Q: How does the starting design, an antibody Fv, sit on its target, a DUF2835 domain-containing protein from Oceanospirillaceae?

Target: MMQRIIVDLNISSDEYLRYYQGDARTVLAYSTDGRKVRFPAGVLQRVVTRDGVRGRFAILFNQQGKFEGIERVG

Starting design: VH: QVQLQQSGPRLVRPSQTLSLTCAISGDSLDKFLVGSSWIRQSPSRGLEWLGRTLYFKGFYNDYAVSVKSRITVNPDTSRNQFTLQLNSVTPEDTALYYCARSSEEGGPNALAYWGQGTLVTVSS VL: QSALTQPASVSGSPGQSITISCTGTSSDDEYINSVTWYQQHPDKAPKVLLYYVTERHSGVSSRFSGSKSGNTASLTISGLQAEDQADYHCSSGLGMGTLVFGGGTKLTVL

Predicted structure:
């Protein structure tokens, strides 16, 4: 079963570019219920716009705890 | 429609620089999060991504480790084209060379548009 | 050696379904979430079929579908047709800036 963690992201386009310019990098975020969530920055590629990554997102992972994706929820 | 047209020499001598050009029509080279890549194909190595230039708030280049010391990909917005330069070639660089571009729907790593291919032979 | 492993060949008869696998190494678990599939006919450039494992590129037949399990992505071709005979390649992004291809799979339609 896919697990979802809801986070609010406010990543500027300049901040996103720093992730892109690095090798493998991790994003640290906090869920709406206060849990720490770490996921690969590459996950952001699917949701980035000219304004960066801003809004409320679901971080998806499987039962083994591997990150599977990200989707906008609001 | 987006189209990619390749040009460049088909025979290059060892130790010289291989230079290829990819001209883009139907879209702009400096399109947000669109990457412009060079790929080669040979019987021994299959498809091998060499490198790209990616537009975000400027052009950012990434190169495969195997060729990083010898490769340059140059964007040229005034001509709406991008080039490959591969220095110090050997016969092992003989391959069919493609340029390719991503689209917005598949992200920068899904190569939606491909050039016609250029078979480059490196030989004395 | 490619970081993505594909079988060298697969075969099937017209009307059948076949599946082509693309397996990442256990040390690079991010590969499988961004797999792209390509079809390549002889003397032609590759043509993108699917991206992000399951999403079909515009204009690609619904006979092509994708899935994943563990560190293996799979391309399934249903209702196999003679024109499906081609090479099939998987690829994935390594980190945010690099791309790798699998070794390719030759599909023969019997």
């Amino acid at each position: 079963m896919m697990q979802r963690i809801i986070v609010d992201l406010n990543i500027s386009s300049d901040e996103y570019l720093r992730y892109y310019q690095g090798d493998a990098r991790t994003v640290l975020a906090y869920s709406t219920d206060g849990r720490k969530v770490r996921f690969p920055a590459g996950v952001l590629q699917r949701v980035v716009t000219r304004d960066g990554v801003r809004g409320r997102f679901a971080i998806l992972f499987n039962q083994q705890g591997k990150f599977e994706g990200i989707e906008r929820v609001g | 429609q987006v189209q990619l047209q390749q040009s460049g020499p088909r025979l290059v001598r060892p130790s010289q620089t291989l230079s290829l050009t990819c001209a883009i029509s139907g879209d702009s080279l400096d399109k947000f999060l669109v990457g412009s890549s060079w790929i080669r194909q040979s019987p021994s190595r299959g498809l091998e991504w060499l490198g790209r230039t990616l537009y975000f708030k400027g052009f950012y280049n990434d190169y495969a480790v195997s060729v990083k010391s010898r490769i340059t990909v140059n964007p040229d917005t005034s001509r709406n084209q991008f080039t490959l330069q591969l220095n110090s070639v050997t016969p092992e660089d003989t391959a069919l060379y493609y340029c390719a571009r991503s689209s917005e729907e598949g992200g920068p790593n899904a190569l939606a548009y491909w050039g016609q291919g250029t078979l480059v032979t490196v030989s004395s | 050696q490619s970081a993505l492993t594909q079988p060298a060949s697969v075969s099937g008869s017209p009307g059948q379904s076949i599946t082509i696998s693309c397996t990442g190494t256990s040390s690079d678990d991010e590969y499988i979430n961004s797999v792209t599939w390509y079809q390549q006919h002889p003397d032609k450039a590759p043509k993108v079929l699917l991206y992000y494992v399951t999403e079909r590129h515009s204009g690609v037949s619904s006979r092509f579908s994708g899935s994943k399990s563990g560190n293996t992505a799979s391309l399934t071709i249903s209702g196999l047709q003679a024109e499906d005979q081609a090479d099939y390649h998987c690829s994935s992004g390594l980190g945010m800036g690099t791309l790798v291809f699998g070794g390719g799979t030759k599909l023969t339609v019997l």

A: Every structure and outcome here is predicted, with no measurements behind it. Binder residues are labelled heavy or light and numbered sequentially along each chain; unlabelled residues are the target's.

Heavy CDR-H2 and light M96 cover a helix bearing Y16, L17 and Y20, with heavy R52 and heavy D62 hydrogen bonding to Y20. Heavy CDR-H1 lies against V48, T49 and R50. Salt bridges join heavy K57 to D14, light E55 to R46 and light K68 to E68.

Q: Does binding survive heavy F56L/light M96F intact?

A: Yes, and it is predicted to improve, making this mutant the running best. Heavy L56 keeps Y16 and L17 and trades S13 and V48 for Y20. In CDR-L3, light F96 keeps methionine's partners and adds Q45. Backbone hydrogen bonds form from light G95 to Q45 and light N33 to R46, while heavy K57 loses its bond to S13. A snugger hydrophobic fit is plausible, but neither swap can take sole credit.

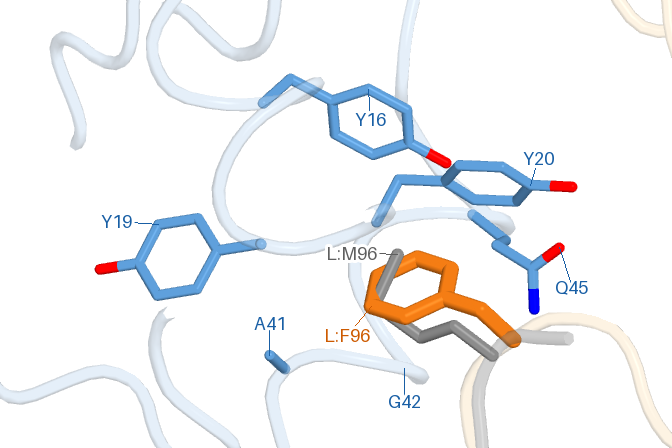
Light M96F among Y16, Y19, Y20 and Q45, with the old side chain gray, the new one orange and target residues blue. Only one of the repeated predictions is pictured each time, with dashes for its possible hydrogen bonds; only those that persist from model to model count as bonds in the text.

Q: Compare heavy L56E/heavy Y60I with the running best: which binds more tightly?

A: The running best, by a wide predicted margin. Both original CDR-H2 side chains rest on L17 and Y20. The mutant cannot be placed reliably, so its contacts are unknown, but a charged glutamate probably suits this hydrophobic patch poorly.

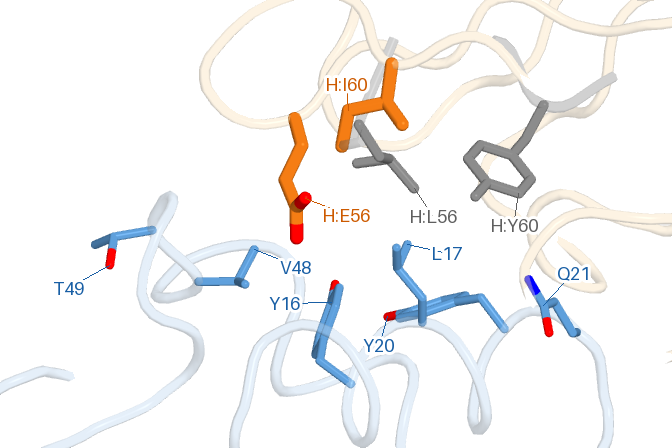
Heavy L56E/heavy Y60I near Y16, L17, Y20 and Q21.

Q: Does heavy L56A/light S26E make it bind better?

A: No, predicted binding is far worse, and no trustworthy pose emerges. Light S26 has no stable contact to lose, so suspicion falls on heavy A56, likely too short to cover Y16, L17 and Y20 as leucine does.

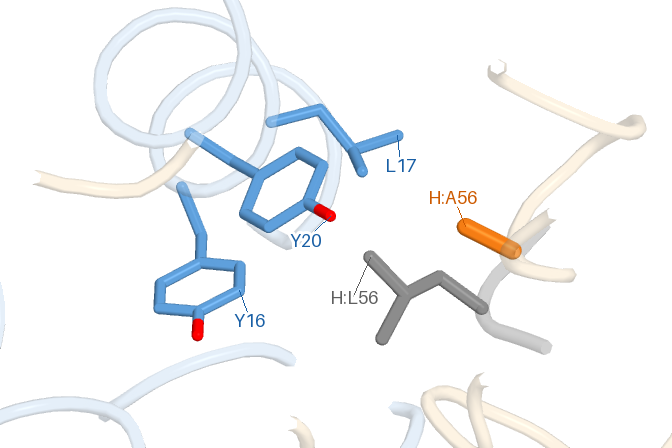
Heavy L56A beside Y16, L17 and Y20.

Q: Does heavy N109S/light D29W bind more tightly or more loosely than the running best?

A: More loosely, by prediction. In CDR-L1, light W29 still lies against K66 and bonds to the F67 backbone, but it cannot keep aspartate's salt bridge to K66. In CDR-H3, heavy S109 gives up a faint touch on Q45. Meanwhile R46 gains a salt bridge with light E55 and loses its bond to light N33. These mixed changes single out no cause.

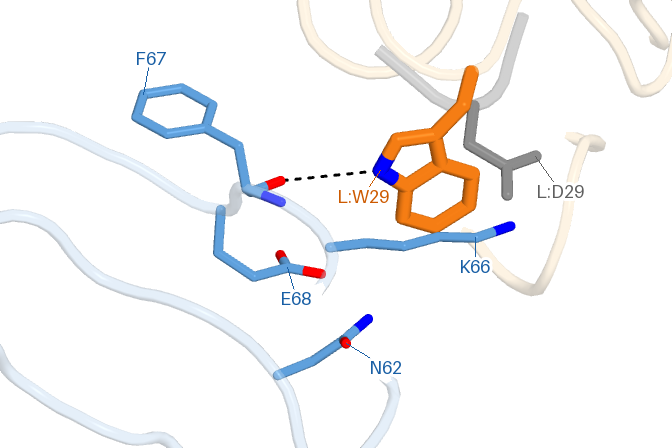
Light D29W near K66, F67 and E68.

Q: Would skipping heavy L56T/heavy Y60R mean missing a better binder?

A: No, computed binding declines steeply, and the mutant's placement is uncertain. A small polar threonine and a charged arginine replace side chains that cover L17 and Y20, so lost hydrophobic packing is a reasonable guess.

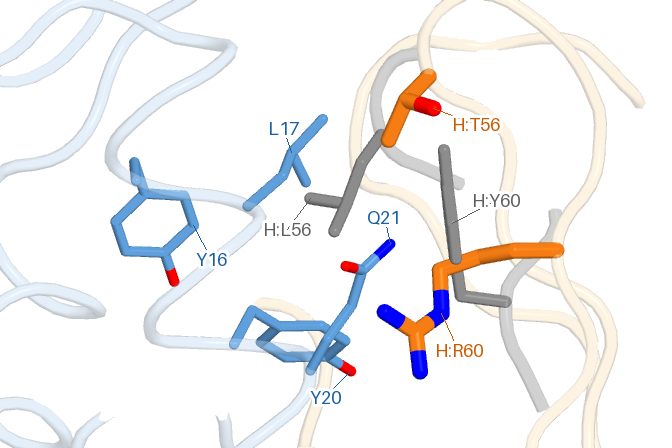
Heavy L56T/heavy Y60R beside Y16, L17, Y20 and Q21.

Q: Does binding hold up under light G95Y/light F96Y?

A: No, it is predicted to weaken. Light Y95 reaches R25 but lacks glycine's backbone bond to Q45. Light Y96 bonds to the A41 backbone yet lets go of Y16 and Q45, and heavy L56 and heavy K57 both leave L17. The added bulk and hydroxyl groups may push the loops out of position.

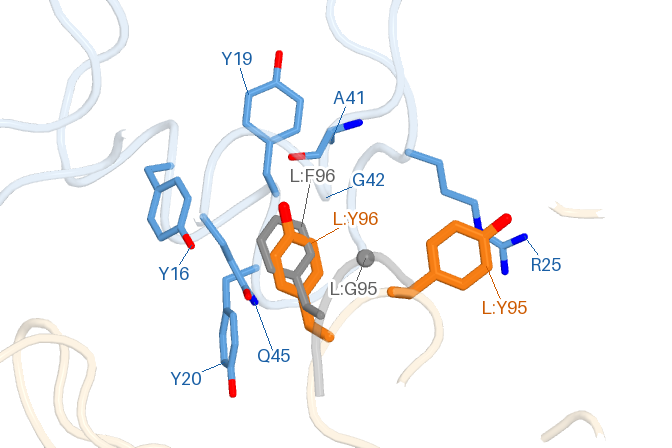
Light G95Y/light F96Y among Y16, Y20, R25, A41 and Q45.

Q: Which binds more tightly, heavy L54K/heavy N109F or the running best?

A: The running best is predicted to bind far more tightly. Heavy K54 keeps leucine's contact with Y20 and adds a hydrogen bond to Q45, while heavy F109 only grazes Q45, as asparagine does. The contacts do not explain the drop, though burying a charge beside Y20 could be costly.

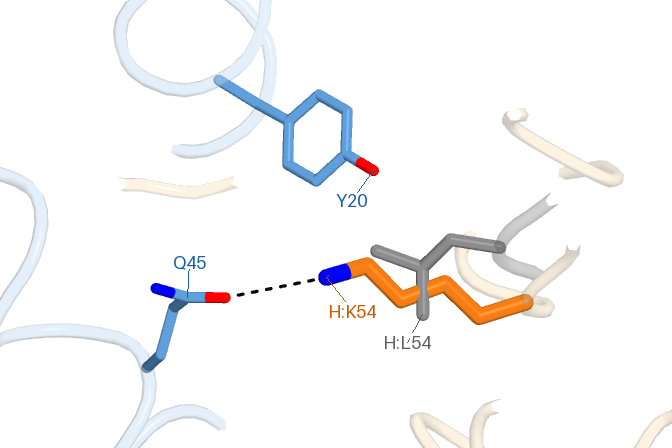
Heavy L54K with Y20 and Q45.

Q: Does heavy R52V/light F96L improve binding?

A: No, modelled binding is much worse. Heavy V52 cannot make arginine's hydrogen bond to Y20. Light L96 retains Y16 and Y20 but loses Y19, A41, G42 and Q45. Heavy L54 and heavy L56 also slip off Y20, suggesting that the whole enclosure around this tyrosine loosens.

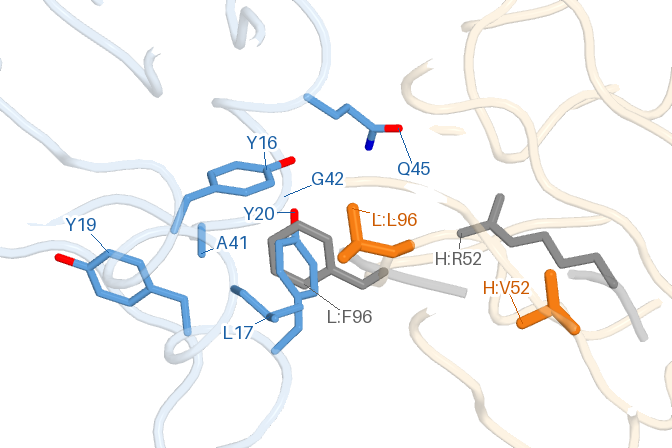
Heavy R52V/light F96L near Y16, Y19, Y20 and Q45.

Q: Is light N33A/light G97R tighter or looser than the running best?

A: Tighter, by prediction, and it becomes the running best. Light A33 keeps the backbone bond to R46 and rests against F67, whose backbone now bonds to light D29 instead of the asparagine. Light R97 reaches Y20, where glycine has no lasting contact. Either new packing contact could account for the gain.

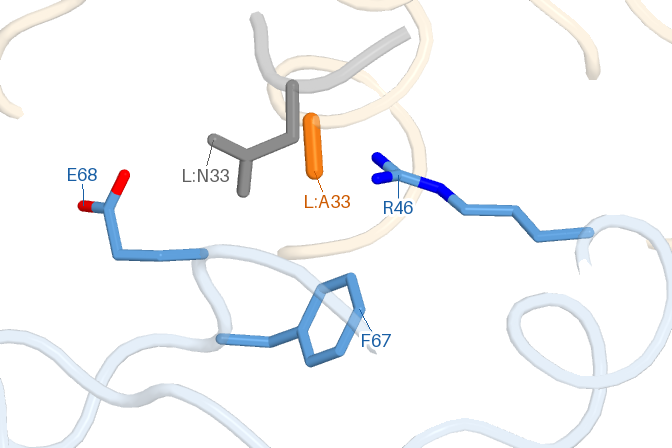
Light N33A beside R46, F67 and E68.

Q: If I pass over light I32R/light F96M, do I miss a better binder?

A: No, expected binding is about the same, so the running best stands. Unlike isoleucine, light R32 meets K66, but the neighboring positive charges may cancel any benefit. Light M96 keeps all of phenylalanine's partners except Q45, which heavy P108 picks up.

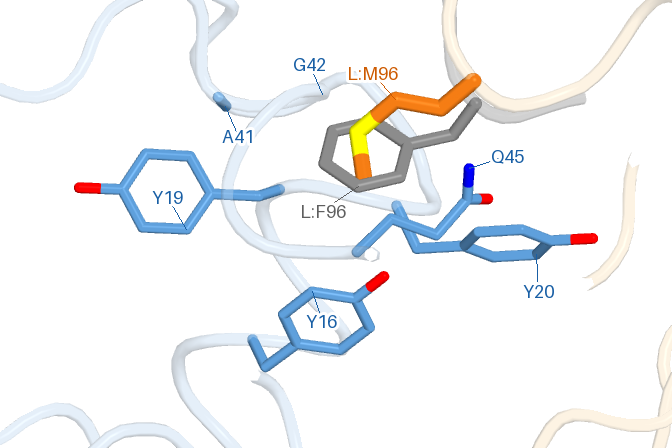
Light F96M among Y16, Y19, Y20, A41, G42 and Q45.

Q: Does binding come through heavy R52L/light F96V intact?

A: No, it weakens sharply in the prediction. Heavy R52 only brushes Y20 in the running best, and leucine does likewise. Light V96 holds just Y20 and G42, so valine seems too short for this site. Light R97 gains Q21, but heavy K57 leaves L17 and heavy Y60 leaves Y20.

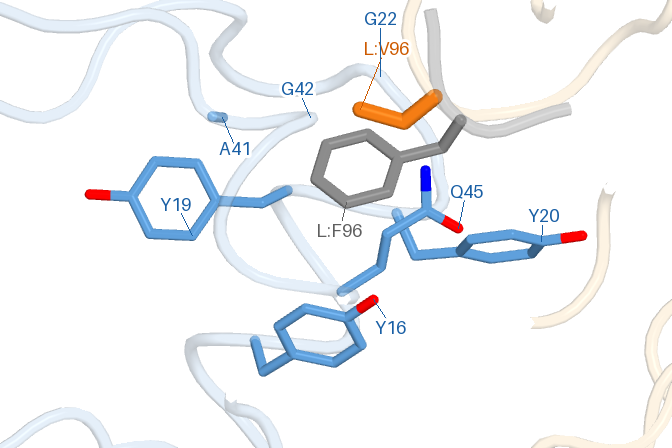
Light F96V near Y16, Y19, Y20 and G42.

Q: Between heavy L33M/light Y52K and the running best, which binds more tightly?

A: The running best, according to the prediction. Heavy M33 keeps V48 and adds Q45. In CDR-L2, light K52 loses the tyrosine's contact with R46, and light D29 also loses its bond to F67. An aromatic ring can lie against arginine whereas lysine tends to repel it, which may explain the decline.

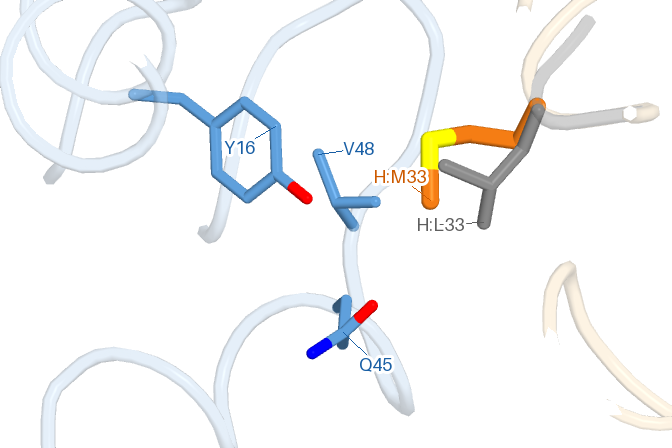
Heavy L33M beside Y16, Q45 and V48.

Q: Does heavy Y60L/light F96M bind the target better?

A: No, computed binding stays about level, and neither swap is adopted. Heavy L60 covers L17 and Y20 as tyrosine does, suggesting that an aromatic ring is optional there. Light M96 again gives up only Q45, while hydrogen bonds form from heavy R52 to Y20 and heavy K57 to S13.

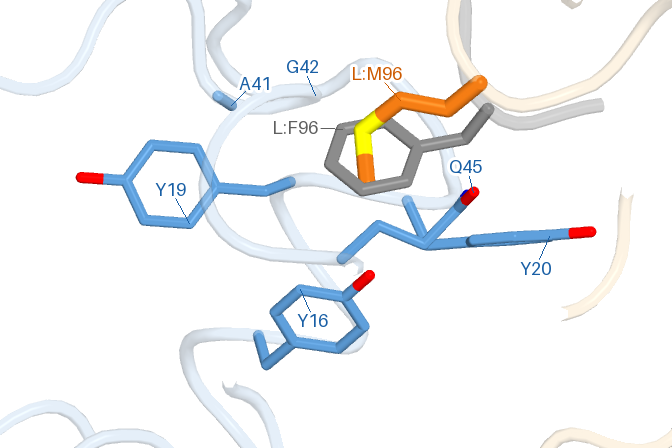
Light F96M with Y16, Y19, Y20 and Q45.

Q: Does light S27G/light D29N tighten or loosen binding?

A: Neither; it is predicted to bind about as well, leaving the running best in place. Light position 27 skims K66 either way. Light N29 loses the K66 salt bridge and the F67 backbone bond, and light A33 leaves F67, so those contacts appear dispensable.

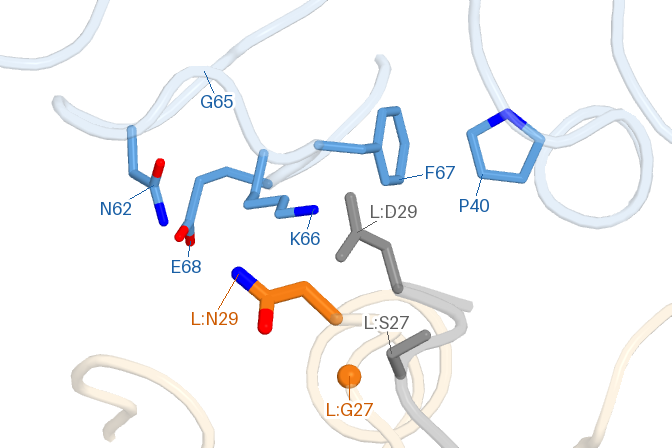
Light S27G/light D29N near N62, K66, F67 and E68.

Q: Would leaving out heavy L54I/light D29S cost me a better binder?

A: No, predicted binding is roughly equal, and the running best stays. Heavy I54 meets Y20 more faintly than leucine but remains hydrophobic. Light S29 still touches K66, without the salt bridge or the F67 contacts. Since asparagine and serine are both tolerated, lost charge alone is unlikely to explain the earlier tryptophan mutant.

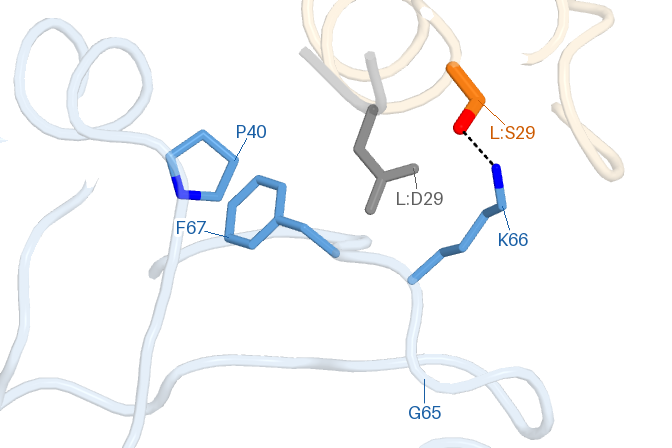
Light D29S beside P40, G65, K66 and F67.

Q: Does binding survive heavy L33N/light F96M intact?

A: Yes, and it is predicted to improve, so this becomes the running best. Heavy N33 exchanges leucine's packing on V48 for a hydrogen bond to the Q45 backbone. Light M96 keeps all of phenylalanine's partners and bonds to Q45 through its own backbone. Heavy P108 now packs against Q45, and heavy N109 bonds to it. Other mutants with light F96M come out level, which hints that the asparagine matters, though it is never tested alone.

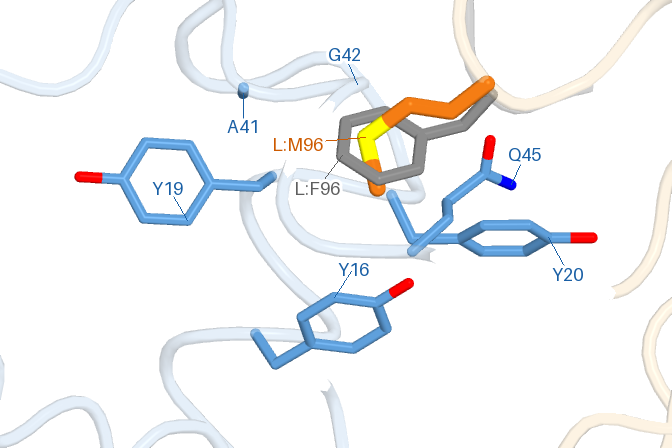
Light F96M amid Y16, Y19, Y20, A41, G42 and Q45.

Q: Which design is best overall?

A: That last mutant, which has a confidently modelled interface and is predicted to bind far better than the start. It carries heavy L33N/heavy F56L/light N33A/light G97R, with light position 96 back at methionine.

Final design: VH: QVQLQQSGPRLVRPSQTLSLTCAISGDSLDKFNVGSSWIRQSPSRGLEWLGRTLYLKGFYNDYAVSVKSRITVNPDTSRNQFTLQLNSVTPEDTALYYCARSSEEGGPNALAYWGQGTLVTVSS VL: QSALTQPASVSGSPGQSITISCTGTSSDDEYIASVTWYQQHPDKAPKVLLYYVTERHSGVSSRFSGSKSGNTASLTISGLQAEDQADYHCSSGLGMRTLVFGGGTKLTVL

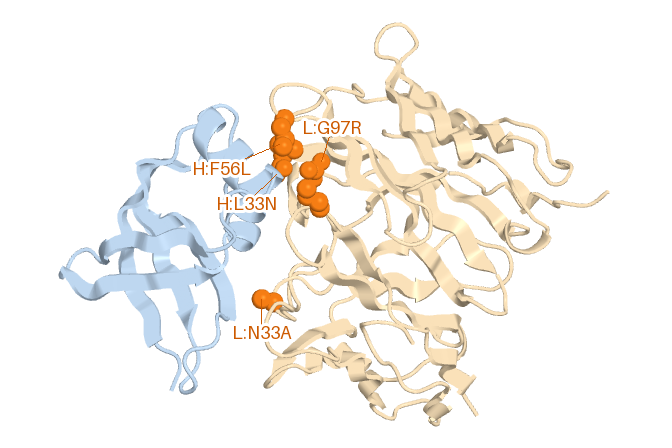
The whole final complex, with the target pale blue, the binder pale orange and side chains that differ from the start as orange spheres.

Q: What does this target want from a binder?

A: Because the swaps come in pairs, single-position preferences are inferences. The predictions chiefly favor hydrophobic cover over Y16, L17, Y19 and Y20: leucine at heavy 56, leucine or isoleucine at heavy 54, tyrosine or leucine at heavy 60, and methionine or phenylalanine at light 96. Around that core, they favor hydrogen bonds to Q45 from heavy N33 and heavy N109, light Y52 against R46, and light A33 together with light R97. The salt bridges to D14, R46 and E68 are present but untested, while the one to K66 seems optional.

The predictions disfavor mutants with small, polar or charged residues at heavy 56, lysine at heavy 54 or light 52, or leucine, valine or tyrosine at light 96. Every mutant replacing heavy R52 or heavy N109 also fares worse, so keeping both is the safer choice.